Side-chain replacements in a nanobody designed against a Halobacillus spore coat protein

The target is a spore coat protein from Halobacillus.

Target sequence: MSYHSNKGNCVRDILKKILDAQAEVAMADECDVSCERSIRDLVGPATGGNGDTTIPFILYCEDCKPFFASGVKKINDTFYCVETPIFKAIKFTDDKKNCIKLELLKPDNNSMTLNSRCSKRDVCDLVNGVTEFKSTGICMTFDLNCICGITCLDTTTPVPVTEADFAPMHVCEG

Starting nanobody, numbered sequentially along the chain: QVQLQESGGGLVQPGGSLRLSCAASGTDFGLIFMGWYRQAPGKERELVASIFLFDITTYAESVEGRFTISRDNVKNTLYLQMNSLKPEDTAMYYCRDFDTGSWGQGTQVTVSS

Here is the predicted structure of the unmutated complex.
Amino acid sequence: MSYHSNKGNCVRDILKKILDAQAEVAMADECDVSCERSIRDLVGPATGGNGDTTIPFILYCEDCKPFFASGVKKINDTFYCVETPIFKAIKFTDDKKNCIKLELLKPDNNSMTLNSRCSKRDVCDLVNGVTEFKSTGICMTFDLNCICGITCLDTTTPVPVTEADFAPMHVCEG
Amino acid sequence: QVQLQESGGGLVQPGGSLRLSCAASGTDFGLIFMGWYRQAPGKERELVASIFLFDITTYAESVEGRFTISRDNVKNTLYLQMNSLKPEDTAMYYCRDFDTGSWGQGTQVTVSS
């Protein structure tokens, strides 16, 4: 391909030049954490993968910020709220595959906001140090046309939430 | 329950090409995560290629650069384009839906040496 370089303030042009330069000095390495890596881990080269069931992921929407969803679940006659940026894909909900059903996954931070007093829609405050994500059973229908990015997490096997996973509440008010 | 039916296998010379199709049916299956496996005589079934949400794909090292997985979400059909075929690609090829664990019946690919 013959290039007529613009005086490259365009981010795409700069990134292409960077990739070309990197390819000249080294072979590309695979990422240690990626959707491709999680897929390979989950299914493996044979019919048995790593034993997990789920690839959790974070979606980036508007302004390229992580998308946070809120859901409410009734357990033993009490309503509990989940706000989370971590999802599991369930199925497409339309024939053209423009909409998808997602399940909200709850980080097992068990009401203790150890790294923050209240979440300000910060992924790291919610998930740093957790050892598992739990299935909430709360699903949403999501329009895939507004996605600007995705990051996949390492595979996991979510267990269902119980009422104990919501106590004490961490609702913040100013 | 998902039902999967492969087609497109056959006999081909080395260096040739084939395109496998897997038609999926069932109103409640998820076409989020699907793949192609193959099984040569006397060997275990192995993953050849997979496709995930946003058409994120993976390939076995032995087929990377030669095979391409794709799908048509409107037709609910999974494809495997196989180019530069080698005798070692001879196997029964199976379509799998990872969400339900369902398998197709398989389609035979034979590359004569």
């Amino acid at each position: 391909m013959s290039y007529h370089s613009n005086k490259g303030n365009c981010v795409r042009d700069i990134l292409k030049k960077i990739l070309d330069a990197q390819a000249e000095v080294a072979m590309a390495d695979e990422c240690d954490v990626s959707c491709e890596r999680s897929i390979r881990d989950l299914v493996g080269p044979a019919t048995g993968g790593n034993g997990d069931t789920t690839i959790p992921f974070i979606l980036y929407c508007e302004d390229c910020k992580p998308f946070f969803a809120s859901g409410v679940k009734k357990i033993n006659d009490t309503f509990y709220c989940v706000e989370t940026p971590i999802f599991k894909a369930i199925k497409f909900t339309d024939d053209k595959k423009n909409c998808i059903k997602l399940e909200l996954l709850k980080p097992d931070n068990n009401s203790m906001t150890l790294n923050s007093r209240c979440s300000k829609r910060d992924v790291c405050d919610l998930v740093n140090g957790v050892t598992e994500f739990k299935s909430t059973g709360i699903c949403m229908t999501f329009d895939l046309n507004c996605i600007c990015g995705i990051t996949c997490l390492d595979t996991t096997t979510p267990v269902p939430v119980t009422e104990a996973d919501f106590a004490p509440m961490h609702v913040c008010e100013g | 329950q998902v039902q999967l039916q492969e087609s497109g296998g056959g006999l081909v010379q080395p260096g040739g090409s084939l395109r496998l199709s897997c038609a999926a049916s069932g109103t409640d299956f998820g076409l989020i995560f699907m793949g192609w496996y193959r099984q040569a005589p006397g060997k275990e079934r192995e993953l050849v290629a997979s496709i995930f949400l946003f058409d994120i794909t993976t390939y076995a090292e032995s087929v990377e650069g030669r095979f391409t997985i794709s799908r048509d979400n409107v037709k609910n059909t999974l494809y495997l384009q196989m180019n530069s075929l080698k005798p070692e690609d001879t196997a029964m090829y199976y379509c799998r839906d990872f969400d339900t664990g369902s398998w197709g019946q398989g389609t035979q690919v034979t590359v004569s040496s």

All structures and outcomes described here are computed predictions, and none has been measured.

1. Replacing the binder's Phe52 with Leu and Ile56 with Lys is likely a large setback. In the starting design, which serves as the baseline, these CDR2 residues cover hydrophobic surface: Phe52 rests on the target's Ile39 and Ile55, and Ile56 on its helical Cys35 and Glu36. The mutant cannot be placed reliably. Losing the ring or introducing a charge could each be responsible.

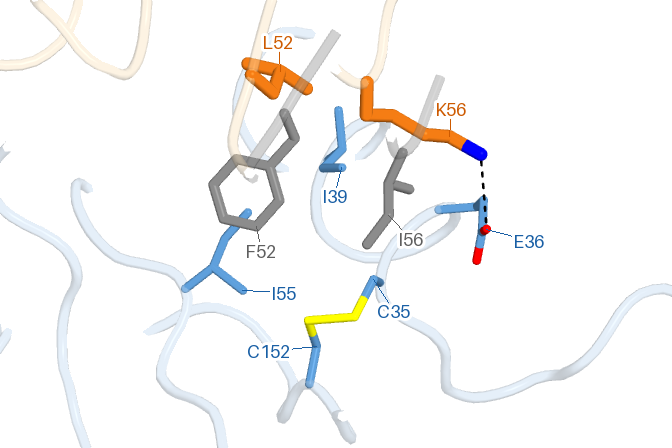
Ile56 to Lys and Phe52 to Leu near the target's Cys35, Glu36, Ile39, Ile55 and Cys152, with old side chains gray, new ones orange and target residues blue. Dashes in these pictures mark polar contacts in a single prediction; a bond that most other predictions lack is treated as absent in the text.

2. For Ile56 to Leu with Thr58 to Ile, the computed binding is about unaltered, and the baseline stands. Leu56 keeps the target's Cys35 but loses Glu36, while Ile58 meets Glu36, Ile39 and Arg40 as threonine does. This face of the target helix appears to accept aliphatic side chains of moderate size.

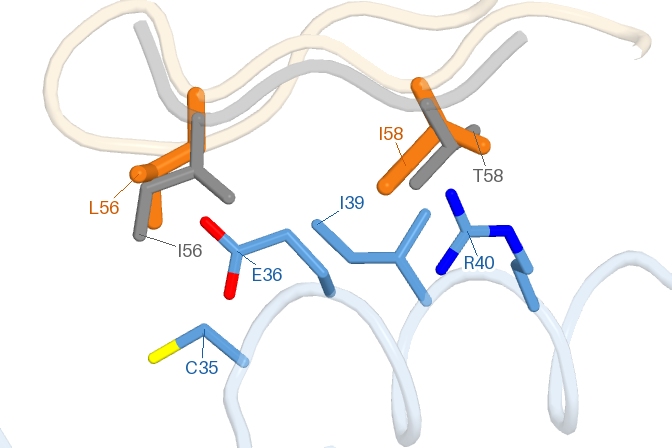
Thr58 to Ile and Ile56 to Leu beside the target's Cys35, Glu36, Ile39 and Arg40.

3. Ile32 to Leu with Phe54 to Met registers as a possible neutral change in affinity and is not retained. In CDR1, Leu32 preserves isoleucine's contacts with the target's strand residues Ala89 to Phe92 and Ile100. In CDR2, Met54 keeps the target's Ile147 and Ile150 but gives up Leu59 and Leu144, and the binder's Leu53 leaves Phe92 and Ile100. These losses carry no evident net cost.

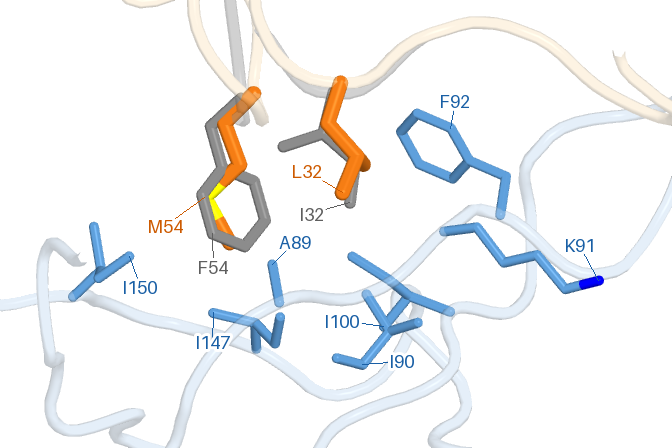
Ile32 to Leu and Phe54 to Met with the target's Ala89 to Phe92, Ile100, Ile147 and Ile150.

4. Leu31 to Phe with Phe52 to Leu is predicted to reduce affinity sharply relative to the baseline. The CDR1 residue Leu31 lies against the target's Lys97 beforehand, but the mutant has no dependable binding mode. Leu52 is shared with the first mutant, which suggests that the target's Ile39 and Ile55 need the broad aromatic face, although neither mutant isolates it.

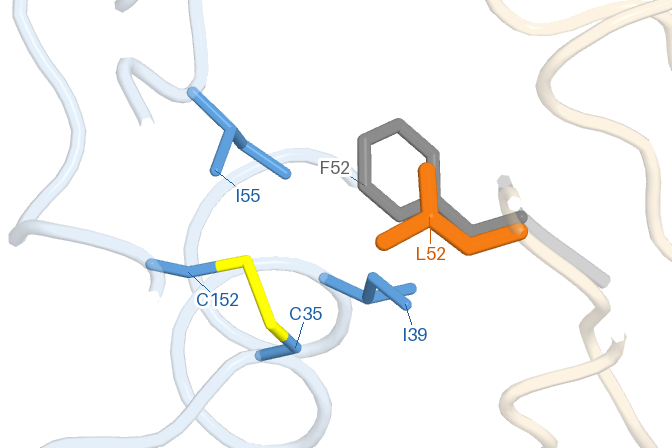
Phe52 to Leu with the target's Cys35, Ile39, Ile55 and Cys152.

5. Against the baseline, Ile32 to Thr with Thr58 to Tyr greatly lowers the modelled affinity, leaving the binder's position uncertain. Threonine offers less hydrophobic surface to the target strand around Ala89 and Phe92, and tyrosine may be too bulky beside the helical Glu36, Ile39 and Arg40. Either could account for the loss.

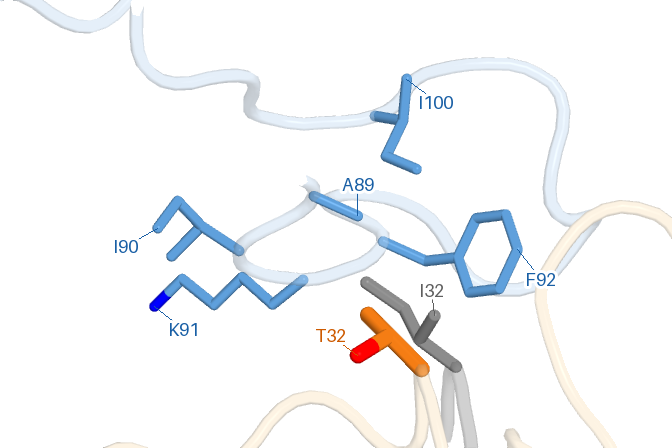
Ile32 to Thr with the target's Ala89 to Phe92 and Ile100.

6. Phe54 to Leu with Arg96 to His is likely an improvement, and this mutant becomes the baseline. Of the hydrophobic target residues that Phe54 touches, Leu54 keeps only Ile150. In CDR3, Arg96 grazes the target's Thr47, whereas His96 has no stable partner. The binder's Asp28 gains a salt bridge to the target's Lys91, while its Leu47 loses packing against Pro45. The bridge may help, but the contacts otherwise explain the gain poorly.

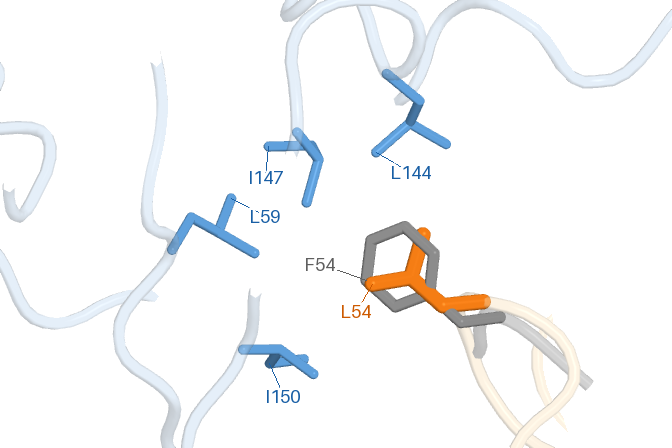
Phe54 to Leu with the target's Leu59, Leu144, Ile147 and Ile150.

7. The calculation for Thr58 to Val with His96 to Arg gives tighter binding, and both replacements are carried forward. Val58 meets the same target residues, Glu36, Ile39 and Arg40, with a methyl in place of the hydroxyl, which plausibly suits Ile39 and the aliphatic stems of its charged neighbours. The restored Arg96 again brushes the target's Thr47, and the binder's Leu31 parts from Lys97. Because the baseline now carries the original arginine, histidine seems unnecessary for the earlier gain.

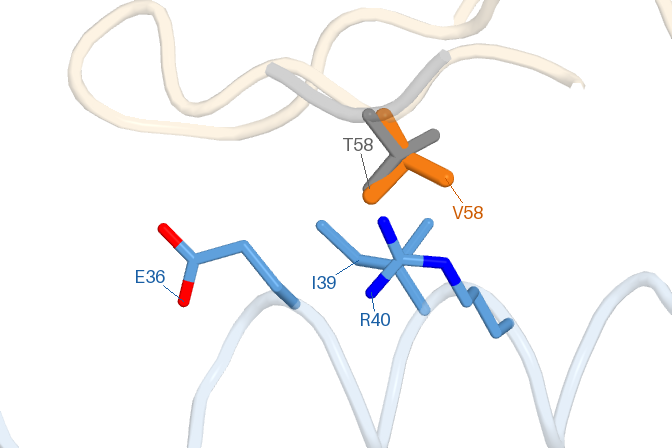
Thr58 to Val with the target's Glu36, Ile39 and Arg40.

8. Ser50 to Asp with Ile56 to Gly points to a possible large loss of affinity, and no credible complex emerges. In the baseline, Ser50 of CDR2 lightly touches the target's Ile39, and Ile56 covers Cys35, Glu36 and Ile39. Glycine removes that cover, while aspartate would bring a charge to a hydrophobic surface, so both may contribute.

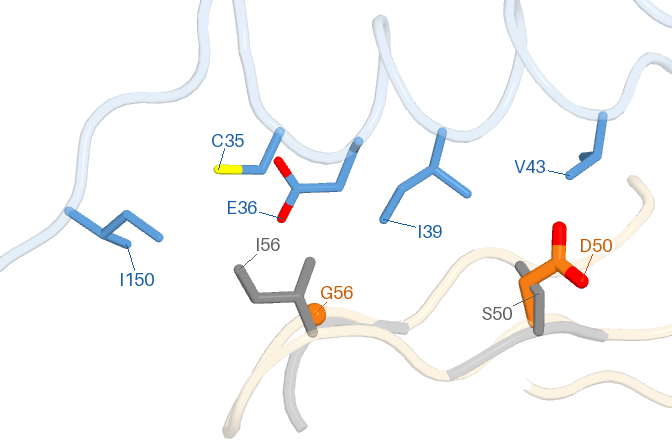
Ile56 to Gly and Ser50 to Asp, laid onto the earlier design's pose, with the target's Cys35, Glu36, Ile39, Val43 and Ile150.

9. Compared with the baseline, Phe52 to Asn with Arg96 to Gln is predicted to reduce affinity severely. The model finds no settled arrangement for this mutant. Arg96 makes only a marginal contact with the target's Thr47, so the likelier cause is a small polar amide replacing the ring against the target's Ile39 and Ile55.

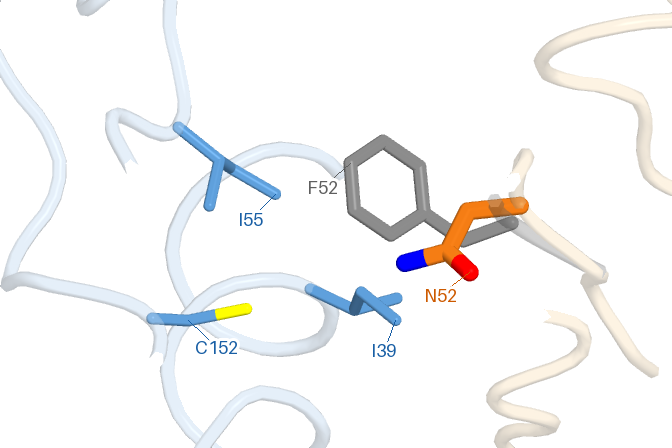
Phe52 to Asn, laid onto the earlier design's pose, with the target's Ile39, Ile55 and Cys152.

10. Ile32 to Leu with Ile56 to Thr lowers the expected affinity below the baseline. Leu32 holds the target's Ala89 and Phe92 but loses Lys91 and Ile100. Thr56 retains Cys35, Glu36 and Ile39, though with a smaller, more polar side chain. Since Leu32 appears tolerated in the third mutant, threonine may be the cause, but the different background and lost strand contacts leave this open.

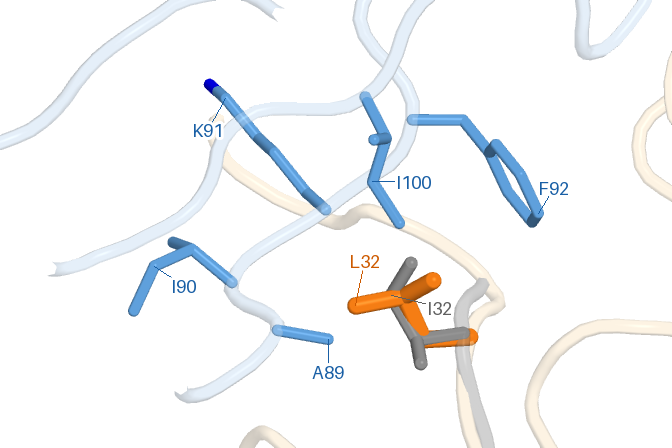
Ile32 to Leu with the target's Ala89 to Phe92 and Ile100.

11. Phe33 to Trp with Val58 to Trp is likely a major setback, with no trustworthy placement of the binder. In the baseline, Phe33 of CDR1 sits on the target's Ile39, Leu42 and Val43, and Val58 adjoins the same helix. Indole rings may crowd this surface, an interpretation consistent with the earlier mutant carrying Tyr58.

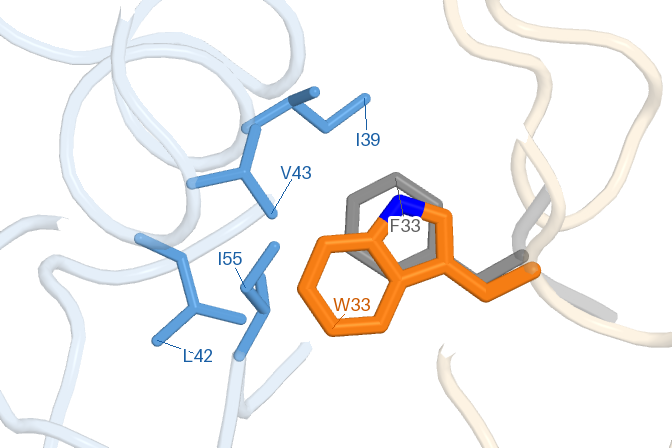
Phe33 to Trp with the target's Ile39, Leu42, Val43 and Ile55.

12. Gly30 to Tyr with Arg96 to Thr yields weaker computed binding and is set aside. Gly30 in CDR1 only skims the target's Lys91, Phe92 and Lys97, whereas Tyr30 rests on Lys91. Thr96 lacks a persistent contact. The binder's Tyr37 gains the target's Ala46, but its Ile32 loses Ile100, suggesting that a side chain at position 30 may disturb the fit of CDR1.

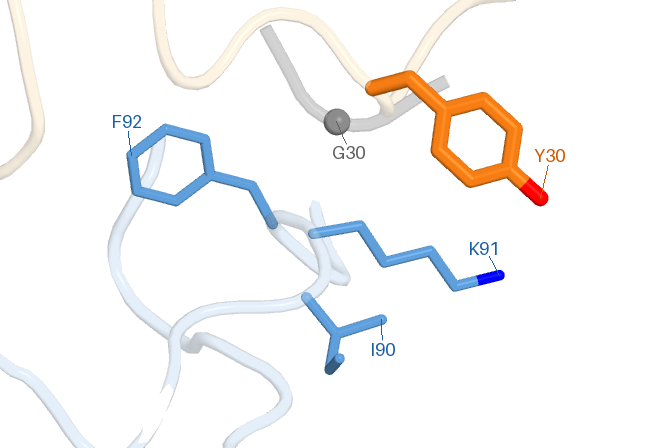
Gly30 to Tyr with the target's Ile90, Lys91 and Phe92.

13. Phe33 to Leu with Phe52 to Ser signals a possible steep fall in affinity. Both baseline rings bear on the target's Ile39, and without them the binding mode is unresolved. Serine can replace little of the hydrophobic contact with the target's Ile39 and Ile55, and the result matches that of every other mutant lacking Phe52.

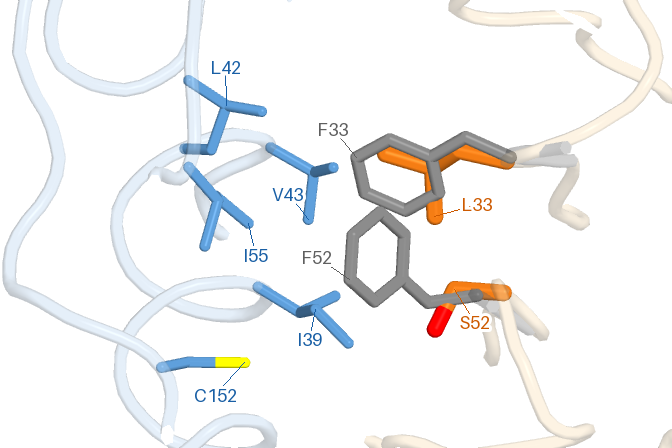
Phe33 to Leu and Phe52 to Ser with the target's Ile39, Leu42, Val43, Ile55 and Cys152.

14. Phe33 to Leu with Leu53 to Trp is predicted to enhance affinity, making this mutant the baseline. Leu33 keeps the target's Ile39 and Val43 but releases Leu42. In CDR2, Trp53 retains leucine's partners Phe57, Phe92 and Ile100 and also reaches Leu59, Ala89, Leu144 and Ile147. In the binder's framework, Tyr37 gains a hydrogen bond to the target's Val43 backbone, and Arg71 and Asn73 settle against Phe92. The Asp28 salt bridge disappears. The indole probably fills a roomy hydrophobic pocket, although its effect is not isolated. Tolerance of Leu33 here further implicates Ser52 in the preceding mutant.

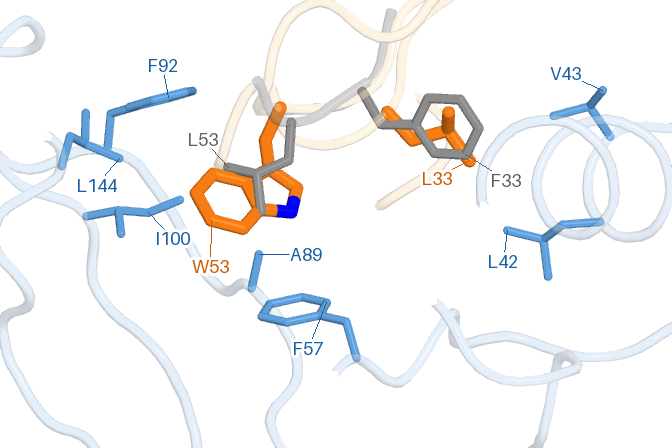
Leu53 to Trp and Phe33 to Leu with the target's Leu42, Val43, Phe57, Ala89, Phe92, Ile100 and Leu144.

15. Relative to the baseline, Gly30 to Leu with Ile32 to Met lowers the predicted affinity and is not kept. Leu30 only brushes the target's Ile90, losing glycine's light contacts with Lys91 and Phe92. Met32 extends beyond Ala89, Ile90 and Lys91 to Phe92 and Ile100, while the binder's Asn73 leaves Phe92. Methionine may crowd surface that Trp53 already occupies, or the loop may again be disturbed by losing glycine.

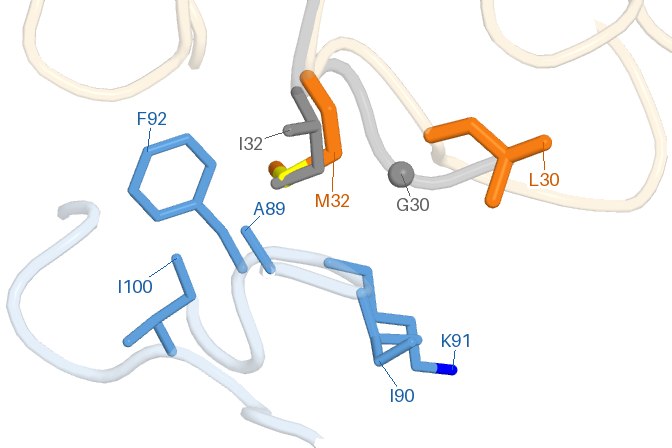
Ile32 to Met and Gly30 to Leu with the target's Ala89 to Phe92 and Ile100.

The best design overall is the fourteenth mutant, which carries Phe33 to Leu, Leu53 to Trp, Phe54 to Leu and Thr58 to Val. It has a confidently modelled interface and is predicted to bind far better than the starting nanobody.

Final sequence: QVQLQESGGGLVQPGGSLRLSCAASGTDFGLILMGWYRQAPGKERELVASIFWLDITVYAESVEGRFTISRDNVKNTLYLQMNSLKPEDTAMYYCRDFDTGSWGQGTQVTVSS

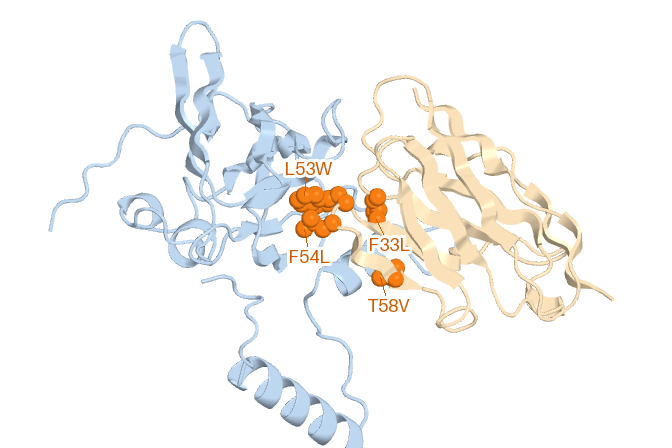
The whole final complex, with the target pale blue, the binder pale orange and side chains that differ from the start as orange spheres.

The predictions favor hydrophobic side chains matched in size to each part of this target, though the replacements come in pairs and individual preferences remain inferences. The pocket lined by the target's Phe57, Leu59, Phe92, Ile100 and Leu144 suits a large aromatic at binder position 53, with leucine sufficient at 54. The target's Ile39 and Ile55 favor phenylalanine at binder position 52. The helix from Cys35 to Val43 suits compact aliphatic residues, namely the binder's Leu33, Ile56 and Val58, while the strand at Ala89 to Lys91 suits Ile32 with glycine kept at 30. The binder's framework residues Tyr37, Arg45, Leu47 and Trp103 support these contacts along the target's Val43 to Thr47.

The predictions argue against losing the ring at binder position 52, placing aromatics at 58, adding bulk at 30, or introducing polar or charged residues at 32 and 56. Tryptophan at 33, aspartate at 50 and glycine at 56 are also suspect. Additional contacts do not by themselves ensure a better predicted fit.